Antibody mutations at the surface of a ribbon-helix-helix protein

The starting design is an antibody Fv that lies across helices and adjoining loops of its target, a ribbon-helix-helix domain-containing protein from Alphaproteobacteria. All structures here are predicted, and every binding outcome is calculated from them rather than measured.

Target sequence: MSLIKRSFSLSGHRTSVALEPEFWTMLTNIASGQSQTLAQLIAMVDASRNPDRPLASALRVLALEAALRMAGIKQAEQS

Starting design: VH: EVTLKESGPALVKPTQTLTLTCTFSGFSLNWVGLSLGWIRQPPGKALEWLANIHRNDNKSYNPSLKNRLTISKDTSKNQVVLTMTNMDPVDTATYYCARNEFFDLDVWGQGTMVTVSS VL: DIQMTQSPSSLSASVGDRVTITCLASEDINNNLAWYQQKPGKAPKLLIYAASNLASGVPSRFSGSGSGTDYTLTISSLQPEDFATYYCQQSYGRAFTFGGGTKVEIK

In silico complex, binder last:
């Protein structure tokens, strides 16, 4: 599976993120569903993630959580 | 349990600024999948989305009203505040606070009626 | 903005009837559609999310279907407590928009 690389300005630095196409599609849907741009969503995830968790991993998990909701699968409570 | 409750003035004169506060409990705005927002409903009419605010203070506004709207939050008090300037009788409506989870408004406050008249 | 056209604007039906309400989006919204029930004097309540998934606590007589631009809410056997106004809402565009509502009256 080929990764697609996209660049963002995060905390004053250009950061590249490489994800599989399916994740980019879902992240775009999430951003739209929250009335945000993709760049705003990426920046929000970066600012809020556990420092031990790579940005790409946090984004993939978010996309998975959203996909499970779209499929009607009950997710674990967020704490 | 998750709750949202609106408060603010019930009667406003034309041209005045409306300020509404939503106090929430039973959750924290600490997850990127959640946001809080405002929706209004004129008597006997359809729902109209106004604004949302996210944990990192990203904001979005109904484009037709964005010049009149400001949304803010105070996370230490579990509050979200909507300000709407230059009120007019057509702005008479019930104003709801609601929580957005990804793609939908899953929890609503009971609403507060705002009447705009001279 | 994505316009949501909801029909009918009102209907009357008897207890036990099958009721169908439709929403037409002005562009493909990729199942980013929710349905809400609002009883008089009360806040809206989420019924259906992502076009077809029942929200927690919603009776199984409610169902959602559709894709693309055409979406449907069905009540398989109308009950007295289903007297309400129903709204669809899209969340695909940057601005959320609602349908005009369907008032369901029990005969």
């Amino acid at each position: 599976m080929s990764l697609i690389k996209r660049s963002f300005s995060l905390s004053g630095h250009r950061t590249s993120v490489a994800l599989e196409p399916e994740f980019w599609t879902m992240l775009t849907n999430i951003a739209s569903g929250q009335s945000q741009t993709l760049a705003q969503l990426i920046a929000m995830v970066d600012a809020s993630r556990n420092p031990d968790r790579p940005l790409a991993s946090a984004l993939r998990v978010l996309a998975l959580e959203a996909a499970l909701r779209m499929a009607g699968i009950k997710q674990a409570e967020q704490s | 349990e998750v709750t949202l409750k609106e408060s603010g003035p019930a009667l406003v004169k034309p041209t005045q600024t409306l300020t509404l506060t939503c106090t929430f409990s039973g959750f924290s705005l600490n997850w990127v999948g959640l946001s809080l927002g405002w929706i209004r409903q004129p008597p006997g009419k359809a729902l109209e989305w106004l604004a949302n605010i996210h944990r990192n203070d990203n904001k979005s506004y109904n484009p037709s009203l964005k010049n009149r709207l400001t949304i803010s939050k105070d996370t230490s008090k579990n509050q979200v505040v909507l300000t709407m300037t230059n009120m007019d009788p057509v702005d008479t409506a019930t104003y709801y606070c609601a929580r957005n989870e990804f793609f939908d408004l899953d929890v609503w406050g009971q609403g507060t009626m705002v009447t705009v008249s001279s | 903005d994505i316009q949501m056209t909801q029909s009918p604007s009102s209907l009357s039906a008897s207890v036990g009837d099958r009721v169908t309400i439709t929403c037409l989006a002005s562009e493909d919204i990729n199942n980013n559609l929710a349905w809400y029930q609002q009883k008089p004097g009360k806040a809206p309540k989420l019924l259906i999310y992502a076009a077809s998934n029942l929200a927690s606590g919603v009776p199984s007589r409610f169902s959602g279907s559709g894709s693309g631009t055409d979406y449907t809410l069905t009540i398989s056997s109308l009950q007295p407590e289903d007297f309400a106004t129903y709204y669809c809402q899209q969340s695909y565009g940057r601005a959320f928009t609602f349908g005009g509502g369907t008032k369901v009256e029990i005969k």

Numbering is sequential along each chain. In CDR-H3, heavy-chain F102 rests against target I30, L62, E65, A66 and R69, and heavy-chain F103 against target N29, I30, A66 and M70. Heavy-chain E101 and D104 form salt bridges with target R69, while both chains hydrogen-bond to the target's S32–Q36 stretch. Each candidate is compared with the parent, the best design so far.

1. What do heavy-chain H54W, R55S and N56D do together? Prediction: Computed binding goes far down. In the parent, all three positions touch target M44, with the histidine hydrogen-bonded to the target Q34 backbone and the arginine to target S48. The candidate cannot be placed reliably on the target, so there are no new contacts to explain the loss.

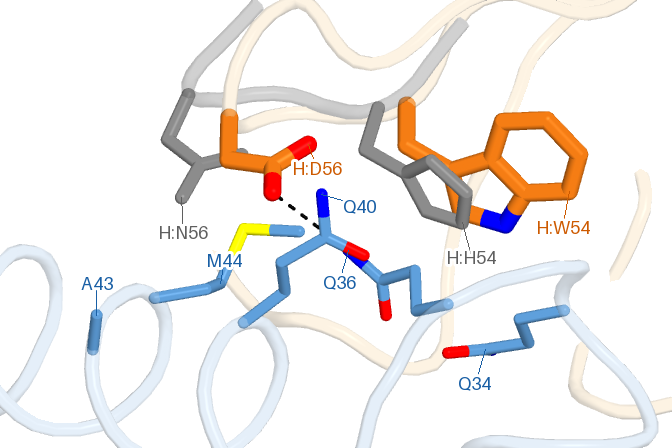
Heavy-chain H54W and N56D, with old side chains in gray, new ones in orange, and target residues including Q34, Q36 and M44 in blue. Here and below, any dashes link polar atoms that lie close in one sampled model; the description keeps to bonds found in a majority of the models.

2. How does heavy-chain E101F fare with light-chain N53S and G93W? Prediction: Computed binding is about unchanged, and the parent stays. Phenylalanine still touches target R69 but gives up the salt bridge. Serine preserves the hydrogen bond to the target M70 backbone, and tryptophan, like the glycine before it, only grazes target S32.

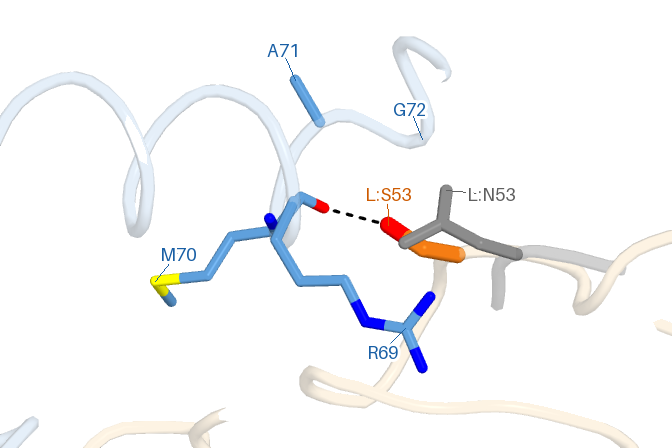
Light-chain N53S beside target R69, M70, A71 and G72.

3. What follows from heavy-chain R55Y alone? Prediction: The calculation has no clear preference, so arginine stays. Tyrosine keeps the contact with target M44 and loses the hydrogen bond to target S48. That bond may matter little, or new ones around target G33 and Q34 may offset it.

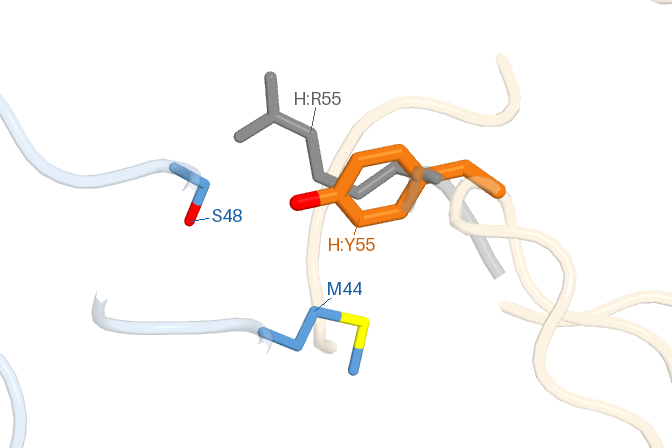
Heavy-chain R55Y with target M44 and S48.

4. What is the effect of light-chain G93E? Prediction: Computed binding holds level, and the mutation is not kept. Both residues scarcely reach target S32. Neighboring light-chain R94 adds contact with target S35 and Q36, without evident benefit.

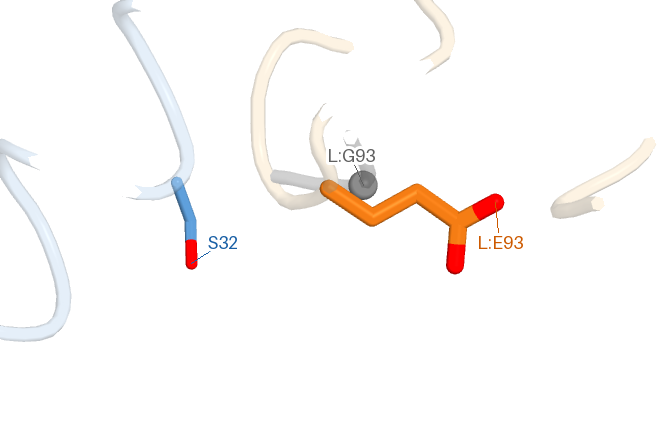
Light-chain G93E near target S32.

5. How do heavy-chain H54W and S60F compare with the parent? Prediction: They are strongly disfavored by the calculation. The original histidine lies against target Q34, Q36 and M44, and the serine against target S35, but their replacements yield no trustworthy complex. H54W also appears in candidate 1, suggesting that tryptophan is too bulky here, although neither candidate isolates it.

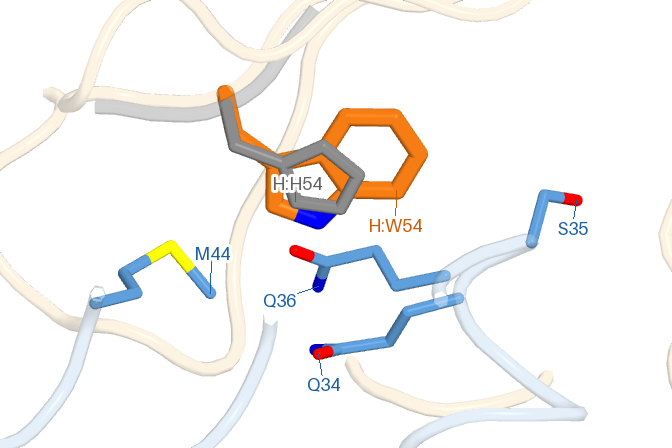
Heavy-chain H54W among target Q34, S35, Q36 and M44.

6. What happens with light-chain Y49I, Y92G and F96L? Prediction: The candidate is predicted to bind more tightly and becomes the parent. Isoleucine makes less contact with target R69, and leucine less with target G33–S35. Glycine retains the hydrogen bond to target S32, which uses the antibody's backbone. Meanwhile, heavy-chain S35 and N100 gain hydrogen bonds to target Q34 as heavy-chain V32 loses its own. Smaller side chains may let this stretch settle differently, but no single mutation can take the credit.

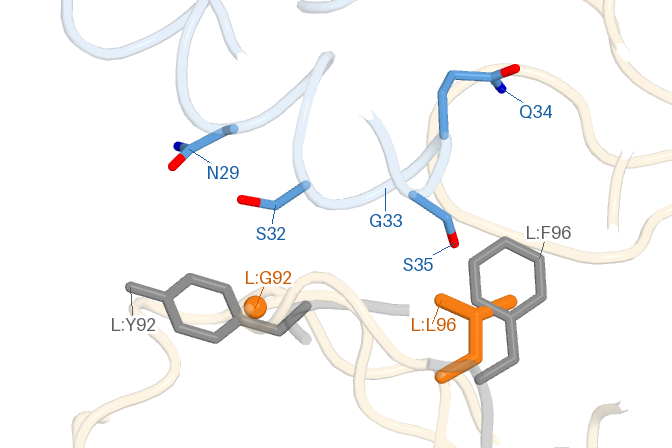
Light-chain F96L and Y92G along target N29 and S32–S35.

7. Does light-chain N53I change anything? Prediction: Computed binding stays about the same, and asparagine remains. Isoleucine touches target M70 but cannot take over the side-chain hydrogen bond to its backbone. That bond appears dispensable, perhaps because others form with target N29 and S32.

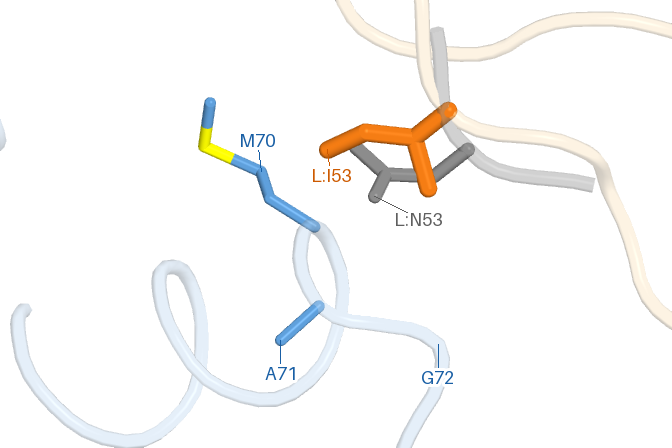
Light-chain N53I next to target M70, A71 and G72.

8. What does light-chain N32L do? Prediction: The predicted effect is positive, and the mutation is carried forward. Asparagine hardly meets target N29, whereas leucine rests against it. Even a polar residue has carbon atoms that a nonpolar neighbor can cover, and this closer fit plausibly explains the gain.

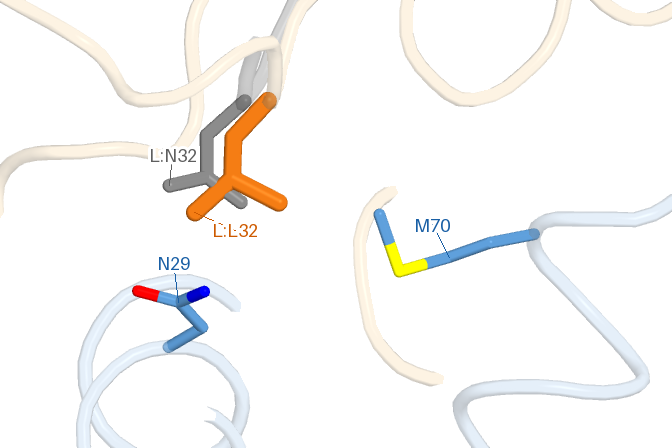
Light-chain N32L with target N29 and M70.

9. How do heavy-chain V32Q, E101L and F102H fare? Prediction: Computed binding goes down. Glutamine hydrogen-bonds to target S48 but loses valine's contacts with target M44 and L62. Leucine removes a salt bridge to target R69, and histidine lacks phenylalanine's contacts with target I30 and L62. Since candidate 2 tolerates losing that salt bridge, reduced hydrophobic contact is the likelier cause.

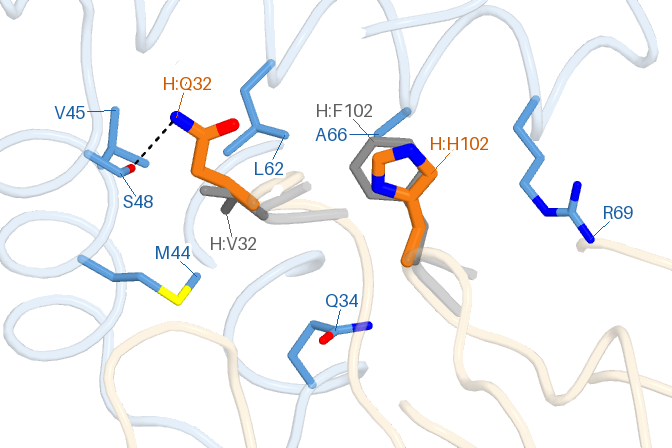
Heavy-chain F102H and V32Q amid target residues including M44, V45, S48, L62 and A66.

10. What comes of heavy-chain G33P, S60T and F103L? Prediction: The result is a large predicted loss. Proline keeps the backbone hydrogen bond to target Q34, and threonine still touches target S35. Leucine, however, retains only target M70 from the patch that phenylalanine covers, losing target N29, I30 and A66. That is a likely cause, though the other mutations may contribute.

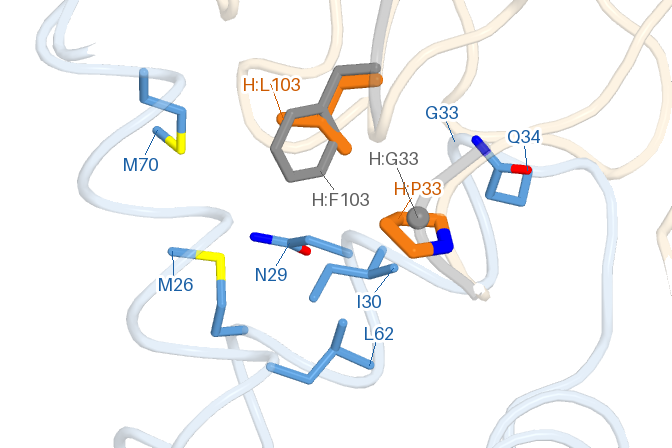
Heavy-chain F103L and G33P facing target residues including N29, I30, Q34, L62 and M70.

11. What about heavy-chain F102T on its own? Prediction: This candidate is predicted to bind more weakly. Threonine keeps the backbone hydrogen bond to target Q34 and touches target I30 and A66, but no longer reaches target L62, E65 or R69. The broad aromatic ring apparently fills space that a short side chain cannot.

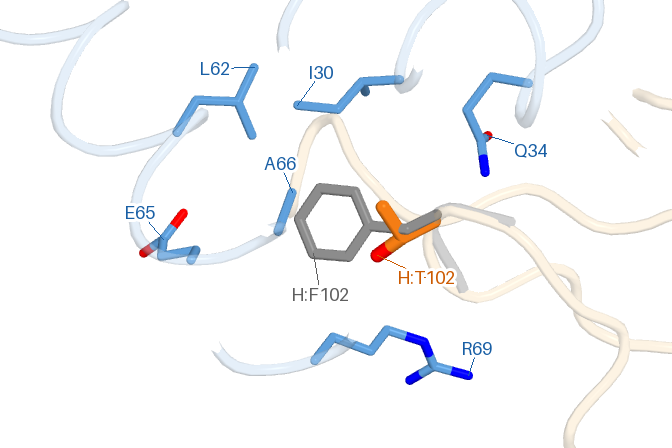
Heavy-chain F102T with target I30, Q34, L62, E65, A66 and R69.

12. How do heavy-chain S60T and F103I combine with light-chain L32P? Prediction: The predicted effect is strongly negative. Threonine adds a hydrogen bond to the target S35 backbone, and proline maintains contact with target N29. Isoleucine touches target G33 and M70 but misses target N29, I30 and A66. The resemblance to candidate 10 points toward the missing ring without isolating it.

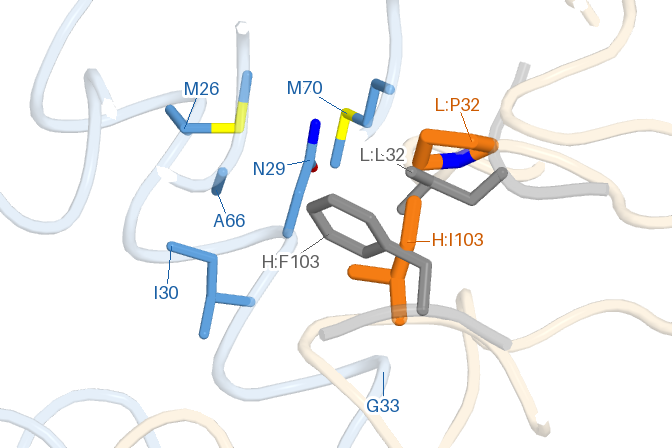
Heavy-chain F103I and light-chain L32P near target residues including N29, I30, A66 and M70.

13. What does heavy-chain F103N do alone? Prediction: Computed binding drops sharply. Asparagine hydrogen-bonds to the target N29 backbone and touches target G33 and M70, yet loses target I30 and A66. This mutation isolates the position, and the similar results with leucine and isoleucine suggest that the site needs phenylalanine's size and shape as well as its nonpolar character.

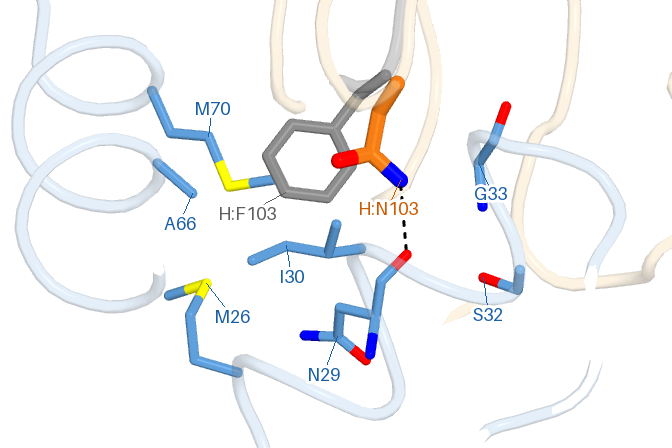
Heavy-chain F103N beside target residues including N29, I30, G33, A66 and M70.

14. What is the outcome of heavy-chain W31K and D106E? Prediction: The pair is favored by the calculation and enters the parent. Lysine gives up tryptophan's contact with target E65 and only brushes target A76 and Q78. Where aspartate hardly reaches target R69, glutamate, one carbon longer, forms salt bridges with target R69 and K74. Extra reach is a plausible explanation, but neither mutation is tried alone.

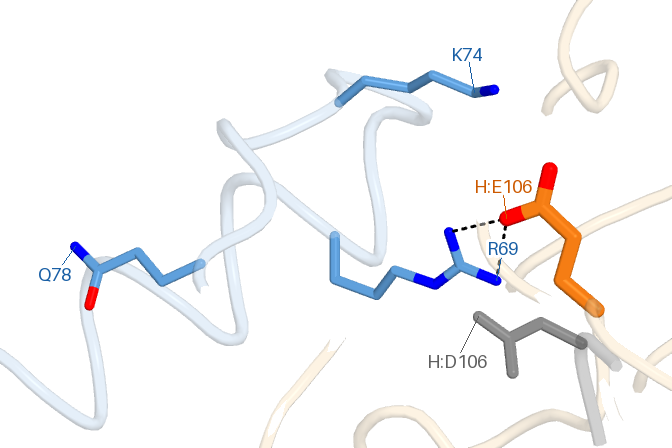
Heavy-chain D106E with target R69, K74 and Q78.

15. Where do heavy-chain G33L and light-chain L32Y lead? Prediction: They bring a predicted loss. Leucine keeps the backbone hydrogen bond to target Q34 and adds contact with target L62, while tyrosine hydrogen-bonds to target N29 and reaches target M70. These added contacts do not explain the result. Heavy-chain S35 does lose its hydrogen bond to target Q34, so the extra bulk may disturb the surrounding fit.

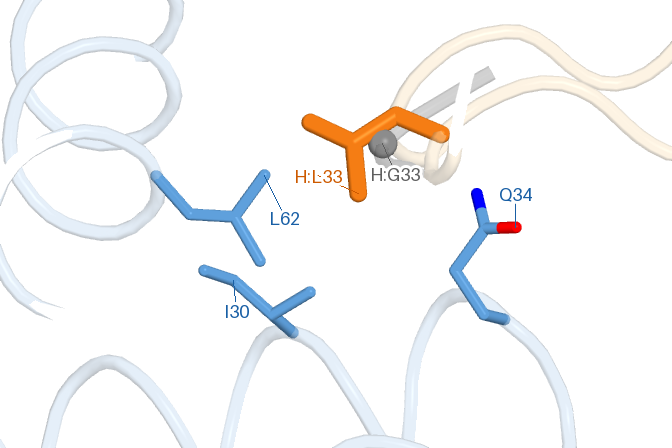
Heavy-chain G33L near target I30, Q34 and L62.

16. What results from heavy-chain S28K, R55V and E106D? Prediction: The predicted effect is roughly neutral, and the parent stands. Lysine keeps the backbone hydrogen bond with target Q78 and adds contact with target S79. Valine loses the hydrogen bond to target S48, but heavy-chain N56 gains one. Aspartate gives up the salt bridges and sits near the like-charged target E77. Gains may cancel losses, or those bridges may matter less than candidate 14 suggests.

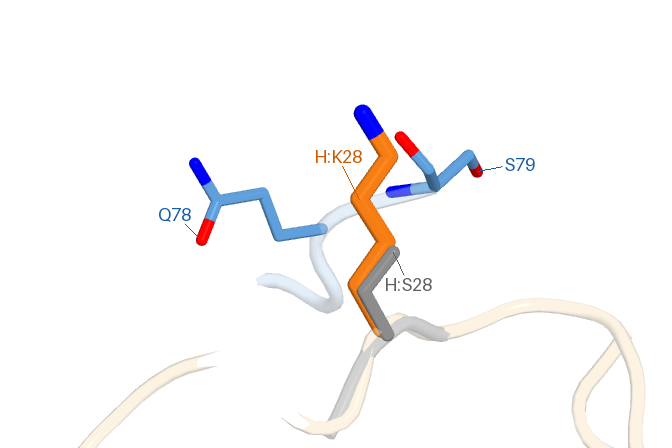
Heavy-chain S28K beside target Q78 and S79.

The best design overall is candidate 14, which is predicted to bind far more tightly than the start. It carries heavy-chain W31K and D106E with light-chain N32L, Y49I, Y92G and F96L.

Final design: VH: EVTLKESGPALVKPTQTLTLTCTFSGFSLNKVGLSLGWIRQPPGKALEWLANIHRNDNKSYNPSLKNRLTISKDTSKNQVVLTMTNMDPVDTATYYCARNEFFDLEVWGQGTMVTVSS VL: DIQMTQSPSSLSASVGDRVTITCLASEDINNLLAWYQQKPGKAPKLLIIAASNLASGVPSRFSGSGSGTDYTLTISSLQPEDFATYYCQQSGGRALTFGGGTKVEIK

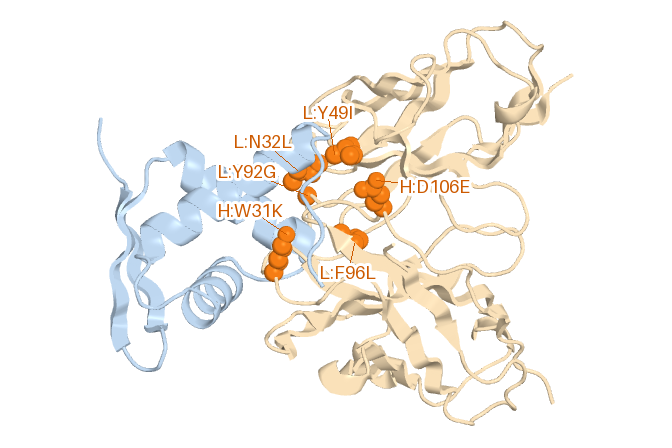
The whole final complex, with the target in pale blue, the antibody in pale orange, and side chains that differ from the start as orange spheres.

Against this target, the predictions most clearly favor phenylalanine at heavy-chain 102 and 103, covering the hydrophobic patch of target I30, L62, A66 and M70. Modest nonpolar side chains flank this core, with heavy-chain V32 against target M44, V45 and L62, and light-chain L32 against target N29. The favored design also offers target Q34 hydrogen bonds from heavy-chain S35, H54 and N100, and has smaller, nonaromatic residues at light-chain 49, 92 and 96. Acidic heavy-chain D104 and E106 meet the positive patch of target R69 and K74, though their individual worth is uncertain.

The calculation tolerates the substitutions tried at light-chain 53 and 93, and tyrosine at heavy-chain 55. It disfavors replacing either central phenylalanine with a smaller or polar residue. On the less direct evidence of combined mutations, it also argues against tryptophan at heavy-chain 54 and against enlarging heavy-chain 33 and light-chain 32 together.